# Fitting an antibody Fv to the strands of a UPF0235 protein

The starting design is an antibody Fv that sits on its target, the alphaproteobacterial UPF0235 protein ENJ57_07570, mainly through its heavy chain. All the structures and binding outcomes here are computed predictions, and none has been measured.

Target sequence: MPAPAPVFSVLSDGLRLSIRLTPKSSRDAIDGVVALADGQKVLRARVRAVPEKGKANTALIRLLAKTLKLPRSQVTLASGATSRIKTVKLEGDPARLRPGVETMLSRLAQETGS

Starting design: VH: QVQLVQSGAEVKKPGSSVKVSCKASGGSIIDSVISWVRQAPGQGLEWMGWIAPILDKTNYAQKFQGRVIITADESSNTAYMELNSLKSEDTAVYYCAKGRSIRGRGWLILTPGDLAIWGQGTMVTVSS VL: DIVLTQTPLSLPVSLGDQASISCRSSQSLDNRDGGTNLHWYLQKPGQSPKLLIYKVSNRFSGVPDRFSGSGSGTDFTLKISRVEAEDLGVYFCSQLHGSQPITFGAGTKLELK

Folding the sequences together gives this model.
Amino acid sequence: MPAPAPVFSVLSDGLRLSIRLTPKSSRDAIDGVVALADGQKVLRARVRAVPEKGKANTALIRLLAKTLKLPRSQVTLASGATSRIKTVKLEGDPARLRPGVETMLSRLAQETGS
Amino acid sequence: QVQLVQSGAEVKKPGSSVKVSCKASGGSIIDSVISWVRQAPGQGLEWMGWIAPILDKTNYAQKFQGRVIITADESSNTAYMELNSLKSEDTAVYYCAKGRSIRGRGWLILTPGDLAIWGQGTMVTVSS
Amino acid sequence: DIVLTQTPLSLPVSLGDQASISCRSSQSLDNRDGGTNLHWYLQKPGQSPKLLIYKVSNRFSGVPDRFSGSGSGTDFTLKISRVEAEDLGVYFCSQLHGSQPITFGAGTKLELK
Repeated sequence: MPAPAPVFSVLSDGLRLSIRLTPKSSRDAIDGVVALADGQKVLRARVRAVPEKGKANTALIRLLAKTLKLPRSQVTLASGATSRIKTVKLEGDPARLRPGVETMLSRLAQETGS
Repeated sequence: QVQLVQSGAEVKKPGSSVKVSCKASGGSIIDSVISWVRQAPGQGLEWMGWIAPILDKTNYAQKFQGRVIITADESSNTAYMELNSLKSEDTAVYYCAKGRSIRGRGWLILTPGDLAIWGQGTMVTVSS
Repeated sequence: DIVLTQTPLSLPVSLGDQASISCRSSQSLDNRDGGTNLHWYLQKPGQSPKLLIYKVSNRFSGVPDRFSGSGSGTDFTLKISRVEAEDLGVYFCSQLHGSQPITFGAGTKLELK
């Protein structure tokens, strides 16, 4: 089974990730990728935090920063504050950011299955 | 495996609306693409639209755009199709159907077009 | 919208016959990266449709190997090597090419002579 295409887009000053966030979960984790066969792709994430008062959004930012080994100030919510589908911006040189994101995606392909 | 069970038959007057439910068991509807397909008596199959709840995405056939609303409720594991402004030519059996899912390590790939699992159908009769 | 034209619309057979059903698309369904999204369904009398063949030639789980699909471009064929009573019903082809709407052929009724 082929790996899905990357869930990120390249910006002049960073990368943009599409994420489906599940709040009020049993754990904080990045679980995998969901894709339409020829279309939209999102990263699945879950957090323990409740959705109220932006707590789930804050927990997502912390989870991503930790997973990608980035300062939290470089990980920002670009859209979707009240939506389950979110866009997160990783600030910095795209060429330096890509390997960390691709490593994370590669580990997801190895660690979780049907 | 996954099963889809639909709500019961309905008789409706022209101009009214119908909302058909499609409850999934043996799997989660959030991880599915659910299509709605209808079949008028003695006729073929007509696709109405689909929903992919995990992607927050819907797609409607142009013929039904503006009249059909497809939704899903994760907590009840149920998809819904609402058809408004009913006419006699809307008399049909309405099916929900789930597209194939391809699961790999860390991936879920949803294929809307190859409808692997079908509900039992819901007859909607529109008459004066 | 992509039109799928099935021939024949009615196919009378005897049990044990080979049967062949054609589905012709109004435009090519060739797809460089994902295979061709041309699928086949059987609807037995009084039942919901069931998936038989996906992506031209792949048998769905539980489908006997007497069913085979083939084709490319605009021309596709479903074959049944030895028709059994459980195979009677209406066969539909369908497509989802690119971002096009899903469409179905009008159906082919496989019935006893």

Numbering is sequential along each chain, not by an antibody scheme. Binder residues are labelled heavy or light.

CDR-H3 lies alongside a target strand. Heavy Gly106, Leu108 and Leu110 make backbone-to-backbone hydrogen bonds along target Val33, Ala35 and Ala37, while heavy Arg105 rests on target Ala109 and Gln110, by a helix. In CDR-H2, heavy Ile54 and Leu55 cover target Val34, Leu36 and Val42 between them. Salt bridges join heavy Asp31 to target Arg44 and heavy framework Glu74 to target Arg84.

## CDR-H3 along the strand and helix

In the modelled complex, heavy Leu110→Phe is a strongly affinity-reducing mutation. The leucine lies against target Val34 while its backbone bonds to target Ala35 and Ala37. With phenylalanine, the antibody cannot be placed reliably, so there are no new contacts to read. One possibility is that the rigid ring is too bulky to let the backbones pair. The starting sequence remains the working design.

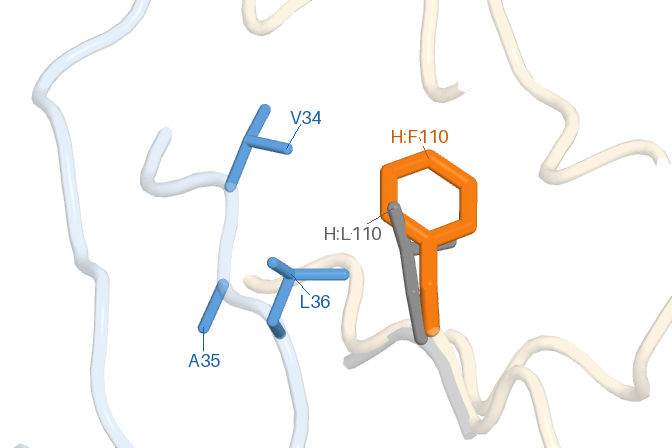
Heavy Leu110→Phe, with the old side chain in gray, the new one in orange, and target Val34, Ala35 and Leu36 in blue. Dashes in these pictures mark polar contacts in a single prediction; the text goes by what most predictions agree on, which may be fewer bonds.

Versus the working design, the heavy Arg105→Lys variant is predicted to be about as good a binder. The lysine keeps the positive charge, but its contacts move from target Ala109 and Gln110 to Glu111 and Thr112. Changing partners at so little cost suggests that neither arrangement contributes much. The arginine stays.

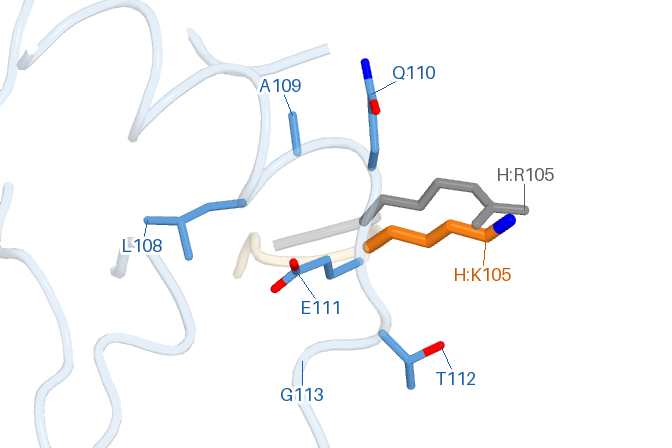
Heavy Arg105→Lys beside the target stretch from Leu108 to Gly113.

Once heavy Arg103→Ser/Arg105→His is made, the computed interaction is essentially preserved. Heavy position 103 has no lasting contact with the target as either residue, and heavy His105 still reaches target Ala109, though not Gln110. Both arginines therefore look dispensable for binding, but replacing them gains nothing and the pair is not kept.

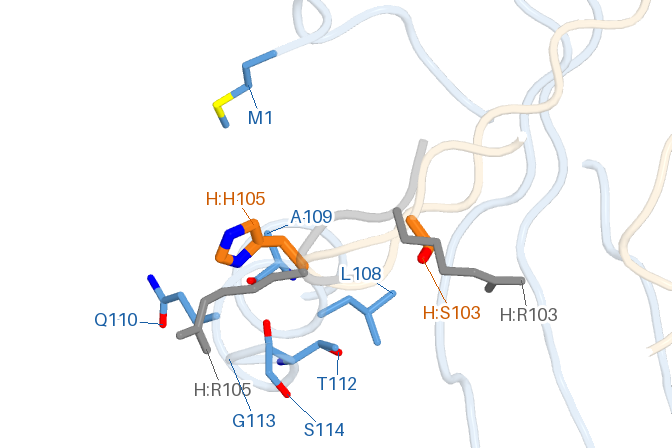
Heavy Arg103→Ser/Arg105→His, with target residues including Met1, Ala109, Gln110 and Thr112.

Heavy Trp50→Tyr/Trp107→Glu, applied to this binder, yields a tighter predicted complex. Heavy position 50 only grazes target Leu36 with either ring. Heavy Glu107 keeps the tryptophan's contact with target Val33 and adds a salt bridge to target Lys41, while heavy Arg105 loses its contact with target Ala109.

Glutamate suits such a spot because its methylene groups can lie against a valine while its carboxylate reaches a lysine. The bridge is a plausible source of the gain, although neither mutation is tested alone. Both enter the working design.

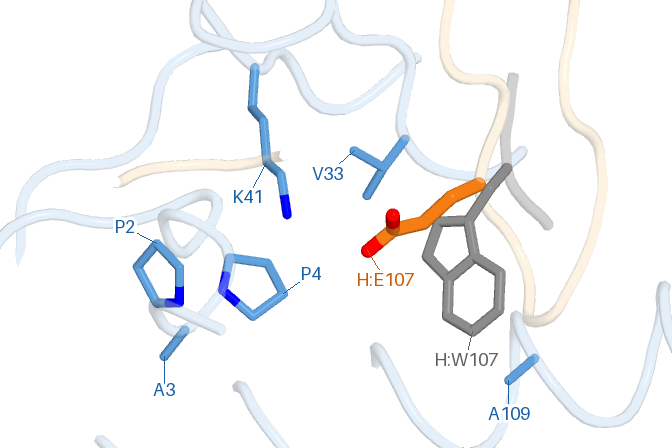
Heavy Trp107→Glu, with target residues including Val33, Lys41 and Ala109.

## CDR-H2 on the hydrophobic patch and its rim

When heavy Leu55→Phe is introduced into the working design, predicted binding improves. Leucine contacts target Leu36 and Val42. Phenylalanine keeps those and also reaches target Val34, Ala35, Gln40 and Lys41. The broad, flat ring probably covers nonpolar surface that leucine leaves exposed, which can include the carbon portions of polar residues. Heavy Phe55 is carried forward.

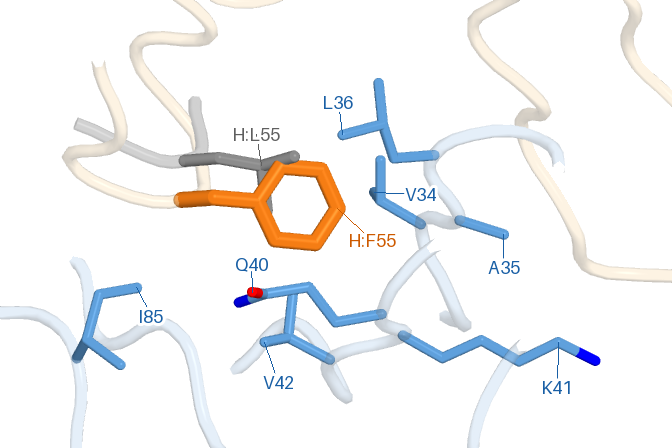
Heavy Leu55→Phe among target Val34, Ala35, Leu36, Gln40, Lys41, Val42 and Ile85.

The heavy Asp56→Glu/Thr111→Tyr variant is expected to gain affinity for the target. In the working design, heavy Asp56 forms a salt bridge with target Arg20 and leans on target Ile85. Glutamate, one carbon longer, stays on Ile85 but trades the bridge for a hydrogen bond to target Ser83. Over in CDR-H3, heavy position 111 contacts target Ala37 both before and after.

These contacts do not readily explain the gain. The longer acid may sit more comfortably, or the tyrosine may bury more surface, and the two effects cannot be separated here. Both mutations are kept.

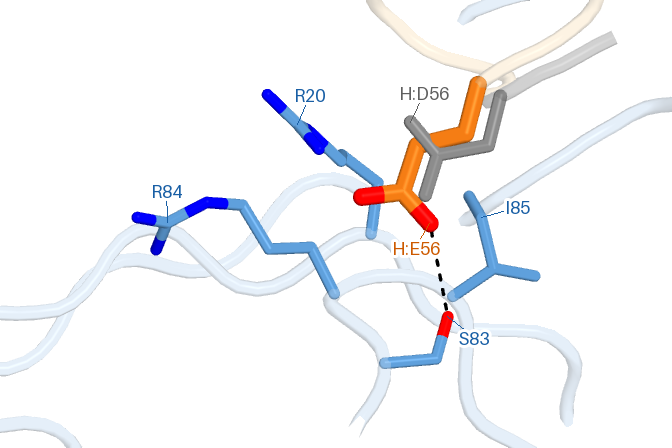
Heavy Asp56→Glu near target Arg20, Ser83, Arg84 and Ile85.

For the binder in complex with the target, heavy Phe55→Asn is predicted to be a sharply affinity-reducing change. In place of the ring's broad coverage, the small amide only brushes target Leu36, Gln40 and Ile85.

The effects also spread. Heavy Ile30 settles onto target Arg20 and Arg44, and heavy Ile54 onto target Leu36. Meanwhile heavy Glu56 loses its bond to target Ser83, and heavy Leu108 and Ile109 come off target Val34 and Ala37, respectively. This suggests that a hydrophobic residue at heavy 55 helps seat the neighbouring loop as well as its own. Phenylalanine stays.

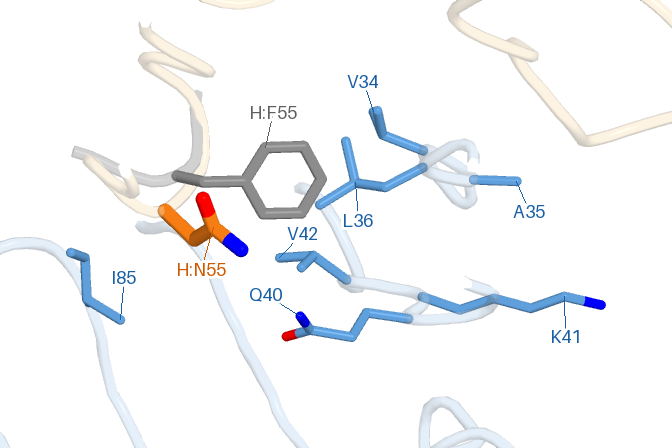
Heavy Phe55→Asn, with target residues including Leu36, Gln40, Val42 and Ile85.

Compared with the working design, heavy Glu56→Leu is probably an equally good binder, going by the prediction. Leucine maintains the contact with target Ile85 but has no side-chain group to bond to target Ser83. Either that bond is worth little, as exposed hydrogen bonds often are, or nonpolar contact makes up for it. A negative charge does not seem necessary here, though the working design retains glutamate.

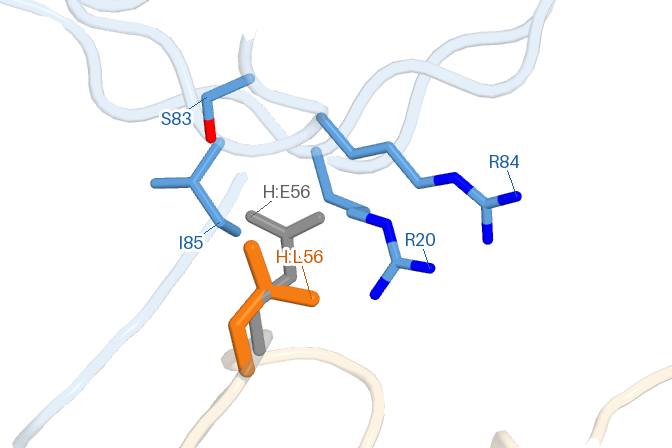
Heavy Glu56→Leu near target Arg20, Ser83, Arg84 and Ile85.

Once heavy Ala52→Ile/Ile54→Glu is made, the modelled interaction is severely undermined. The contacts alone would suggest otherwise. Heavy Ile52 presses on target Leu36, which the alanine only skims, and heavy Leu110 picks up that residue too. Heavy Glu54 keeps the backbone hydrogen bond to target Arg20, still lies against Arg20 and Val34, and forms salt bridges with target Arg20 and Arg44.

Stripping water from a carboxylate beside a valine may cost more than those bridges repay, or the larger residue at heavy 52 may crowd the loop. Either mutation could be responsible, and both are dropped.

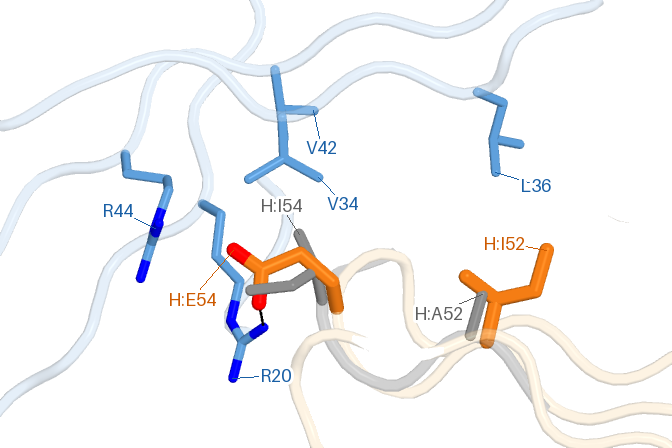
Heavy Ala52→Ile/Ile54→Glu with target Arg20, Val34, Leu36, Val42 and Arg44.

## The heavy loops around target Val34 and Leu36

Heavy Val33→Pro/Leu108→Gly yields a much looser binder in the prediction. Heavy Val33, in CDR-H1, makes only glancing contact with target Leu36. Heavy Leu108 bonds through its backbone to target Val33 and Ala35 and lays its side chain on target Val34.

The variant has no dependable binding geometry, so any explanation is tentative. Glycine removes a side chain and makes the pairing segment more flexible, while proline could distort CDR-H1. Neither is adopted.

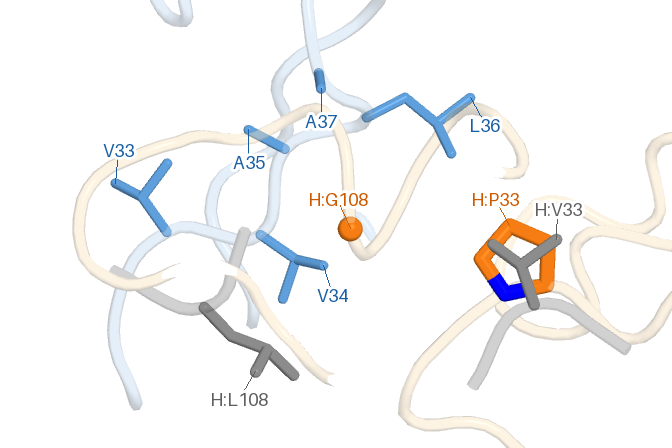
Heavy Val33→Pro/Leu108→Gly laid onto the earlier design's pose, beside target Val33 through Ala37.

When heavy Phe55→Trp/Leu108→Met goes into the working design, computed binding declines. Tryptophan covers much the same patch as phenylalanine but loses target Lys41. Methionine reproduces the leucine's backbone bonds and its contact with target Val34.

With so little visible change, the cause is uncertain. The larger indole may fit less neatly, or the flexible methionine may cost more to hold in place. The working design keeps heavy Phe55 and Leu108.

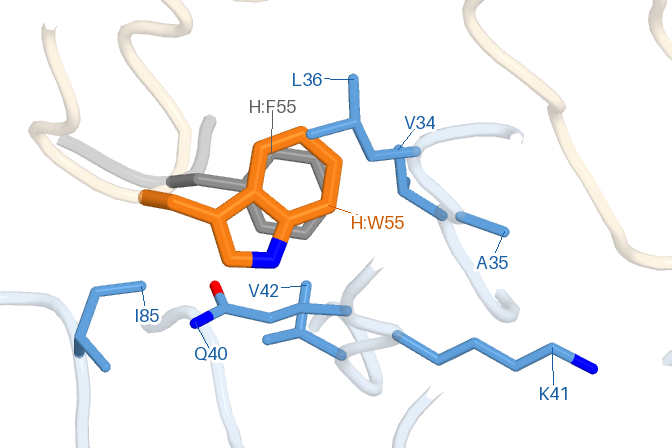
Heavy Phe55→Trp, with target residues including Val34, Leu36, Lys41 and Val42.

## CDR-H1, CDR-L1 and the CDR-H3 tip

The heavy Ile30→Thr variant is expected to keep roughly the affinity of the working design. Although heavy Ile30 rests on target Arg20 in the starting complex, it now only brushes target Arg20 and Arg44, and threonine does the same. Such a marginal contact probably cares little about polarity. Isoleucine is left in place.

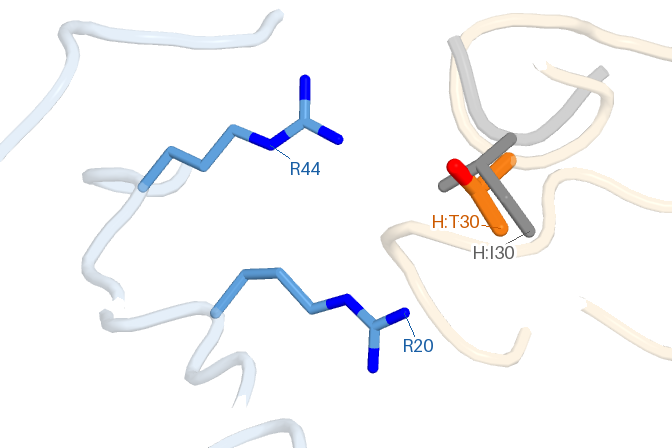
Heavy Ile30→Thr near target Arg20 and Arg44.

In the modelled complex, light Asn37→Tyr is a nearly affinity-neutral mutation. Both side chains just reach target Asp38, so the added ring appears to find no useful surface to cover. The light chain stays as it is.

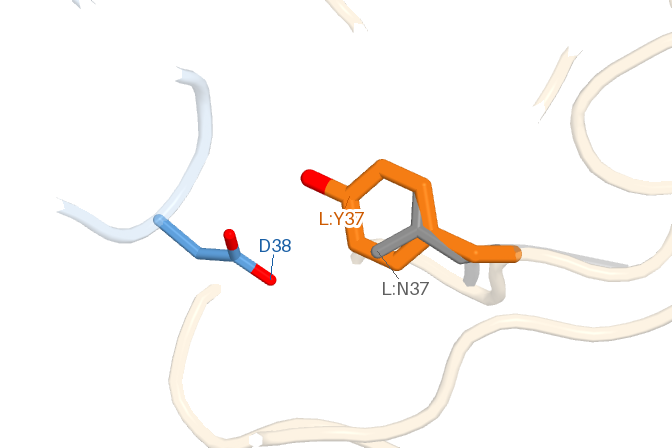
Light Asn37→Tyr near target Asp38.

Versus the working design, heavy Asp31→Gln/Gly106→Tyr is predicted to be the weaker binder by far. At heavy 31, the salt bridge to target Arg44 becomes a hydrogen bond from a neutral amide. At heavy 106, the backbone bond to target Val33 disappears, and the tyrosine makes only faint contact with target Val33 and Ala109.

Glycine permits backbone angles and close approaches that are difficult for other residues, so tyrosine may pull this end of the loop out of register. Both mutations give up an interaction, and their shares of the loss are unknown. Neither is kept.

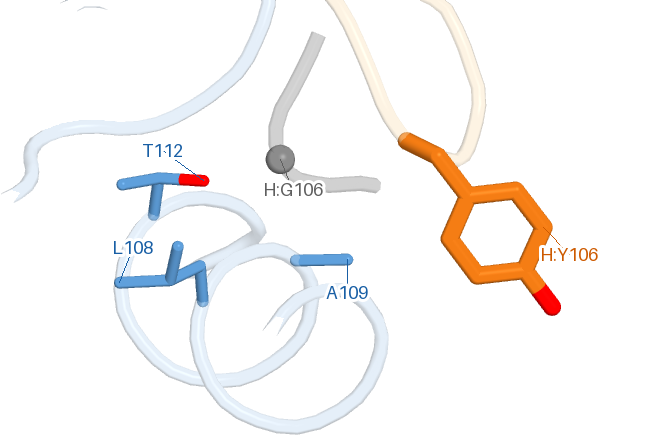
Heavy Gly106→Tyr beside target Leu108, Ala109 and Thr112.

## The interface as a whole

The best design overall carries heavy Trp50→Tyr/Leu55→Phe/Asp56→Glu/Trp107→Glu/Thr111→Tyr. It is predicted to bind far better than the start, and its interface is modelled with confidence. The unchanged light chain contributes a contact between light Asn31 and target Met1.

Final design: VH: QVQLVQSGAEVKKPGSSVKVSCKASGGSIIDSVISWVRQAPGQGLEWMGYIAPIFEKTNYAQKFQGRVIITADESSNTAYMELNSLKSEDTAVYYCAKGRSIRGRGELILYPGDLAIWGQGTMVTVSS VL: DIVLTQTPLSLPVSLGDQASISCRSSQSLDNRDGGTNLHWYLQKPGQSPKLLIYKVSNRFSGVPDRFSGSGSGTDFTLKISRVEAEDLGVYFCSQLHGSQPITFGAGTKLELK

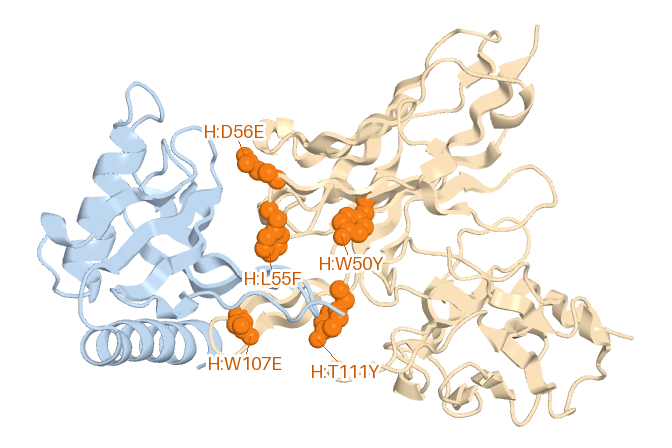
The whole final complex, with the target in pale blue, the binder in pale orange, and side chains that differ from the start as orange spheres.

The predictions favor a CDR-H3 that pairs its backbone with target Val33 through Ala37, with glycine at heavy 106 and leucines at heavy 108 and 110. They also favor a CDR-H2 that covers the adjoining hydrophobic patch with heavy Ile54 and Phe55. The clearest evidence is at heavy 55, where phenylalanine does better than leucine and far better than asparagine.

Around that core, the favored design places acids at heavy 31 and 107, facing target Arg44 and Lys41, although support for both comes from paired mutations. Heavy 30, 56, 103 and 105 and light 37 tolerate the alternatives tried.

The changes to avoid are phenylalanine at heavy 110 and a small polar residue at heavy 55. With less certainty, the paired variants also argue against charge at heavy 54, added bulk at heavy 52 or 106, proline at heavy 33, tryptophan at heavy 55, and replacing heavy Asp31 or Leu108.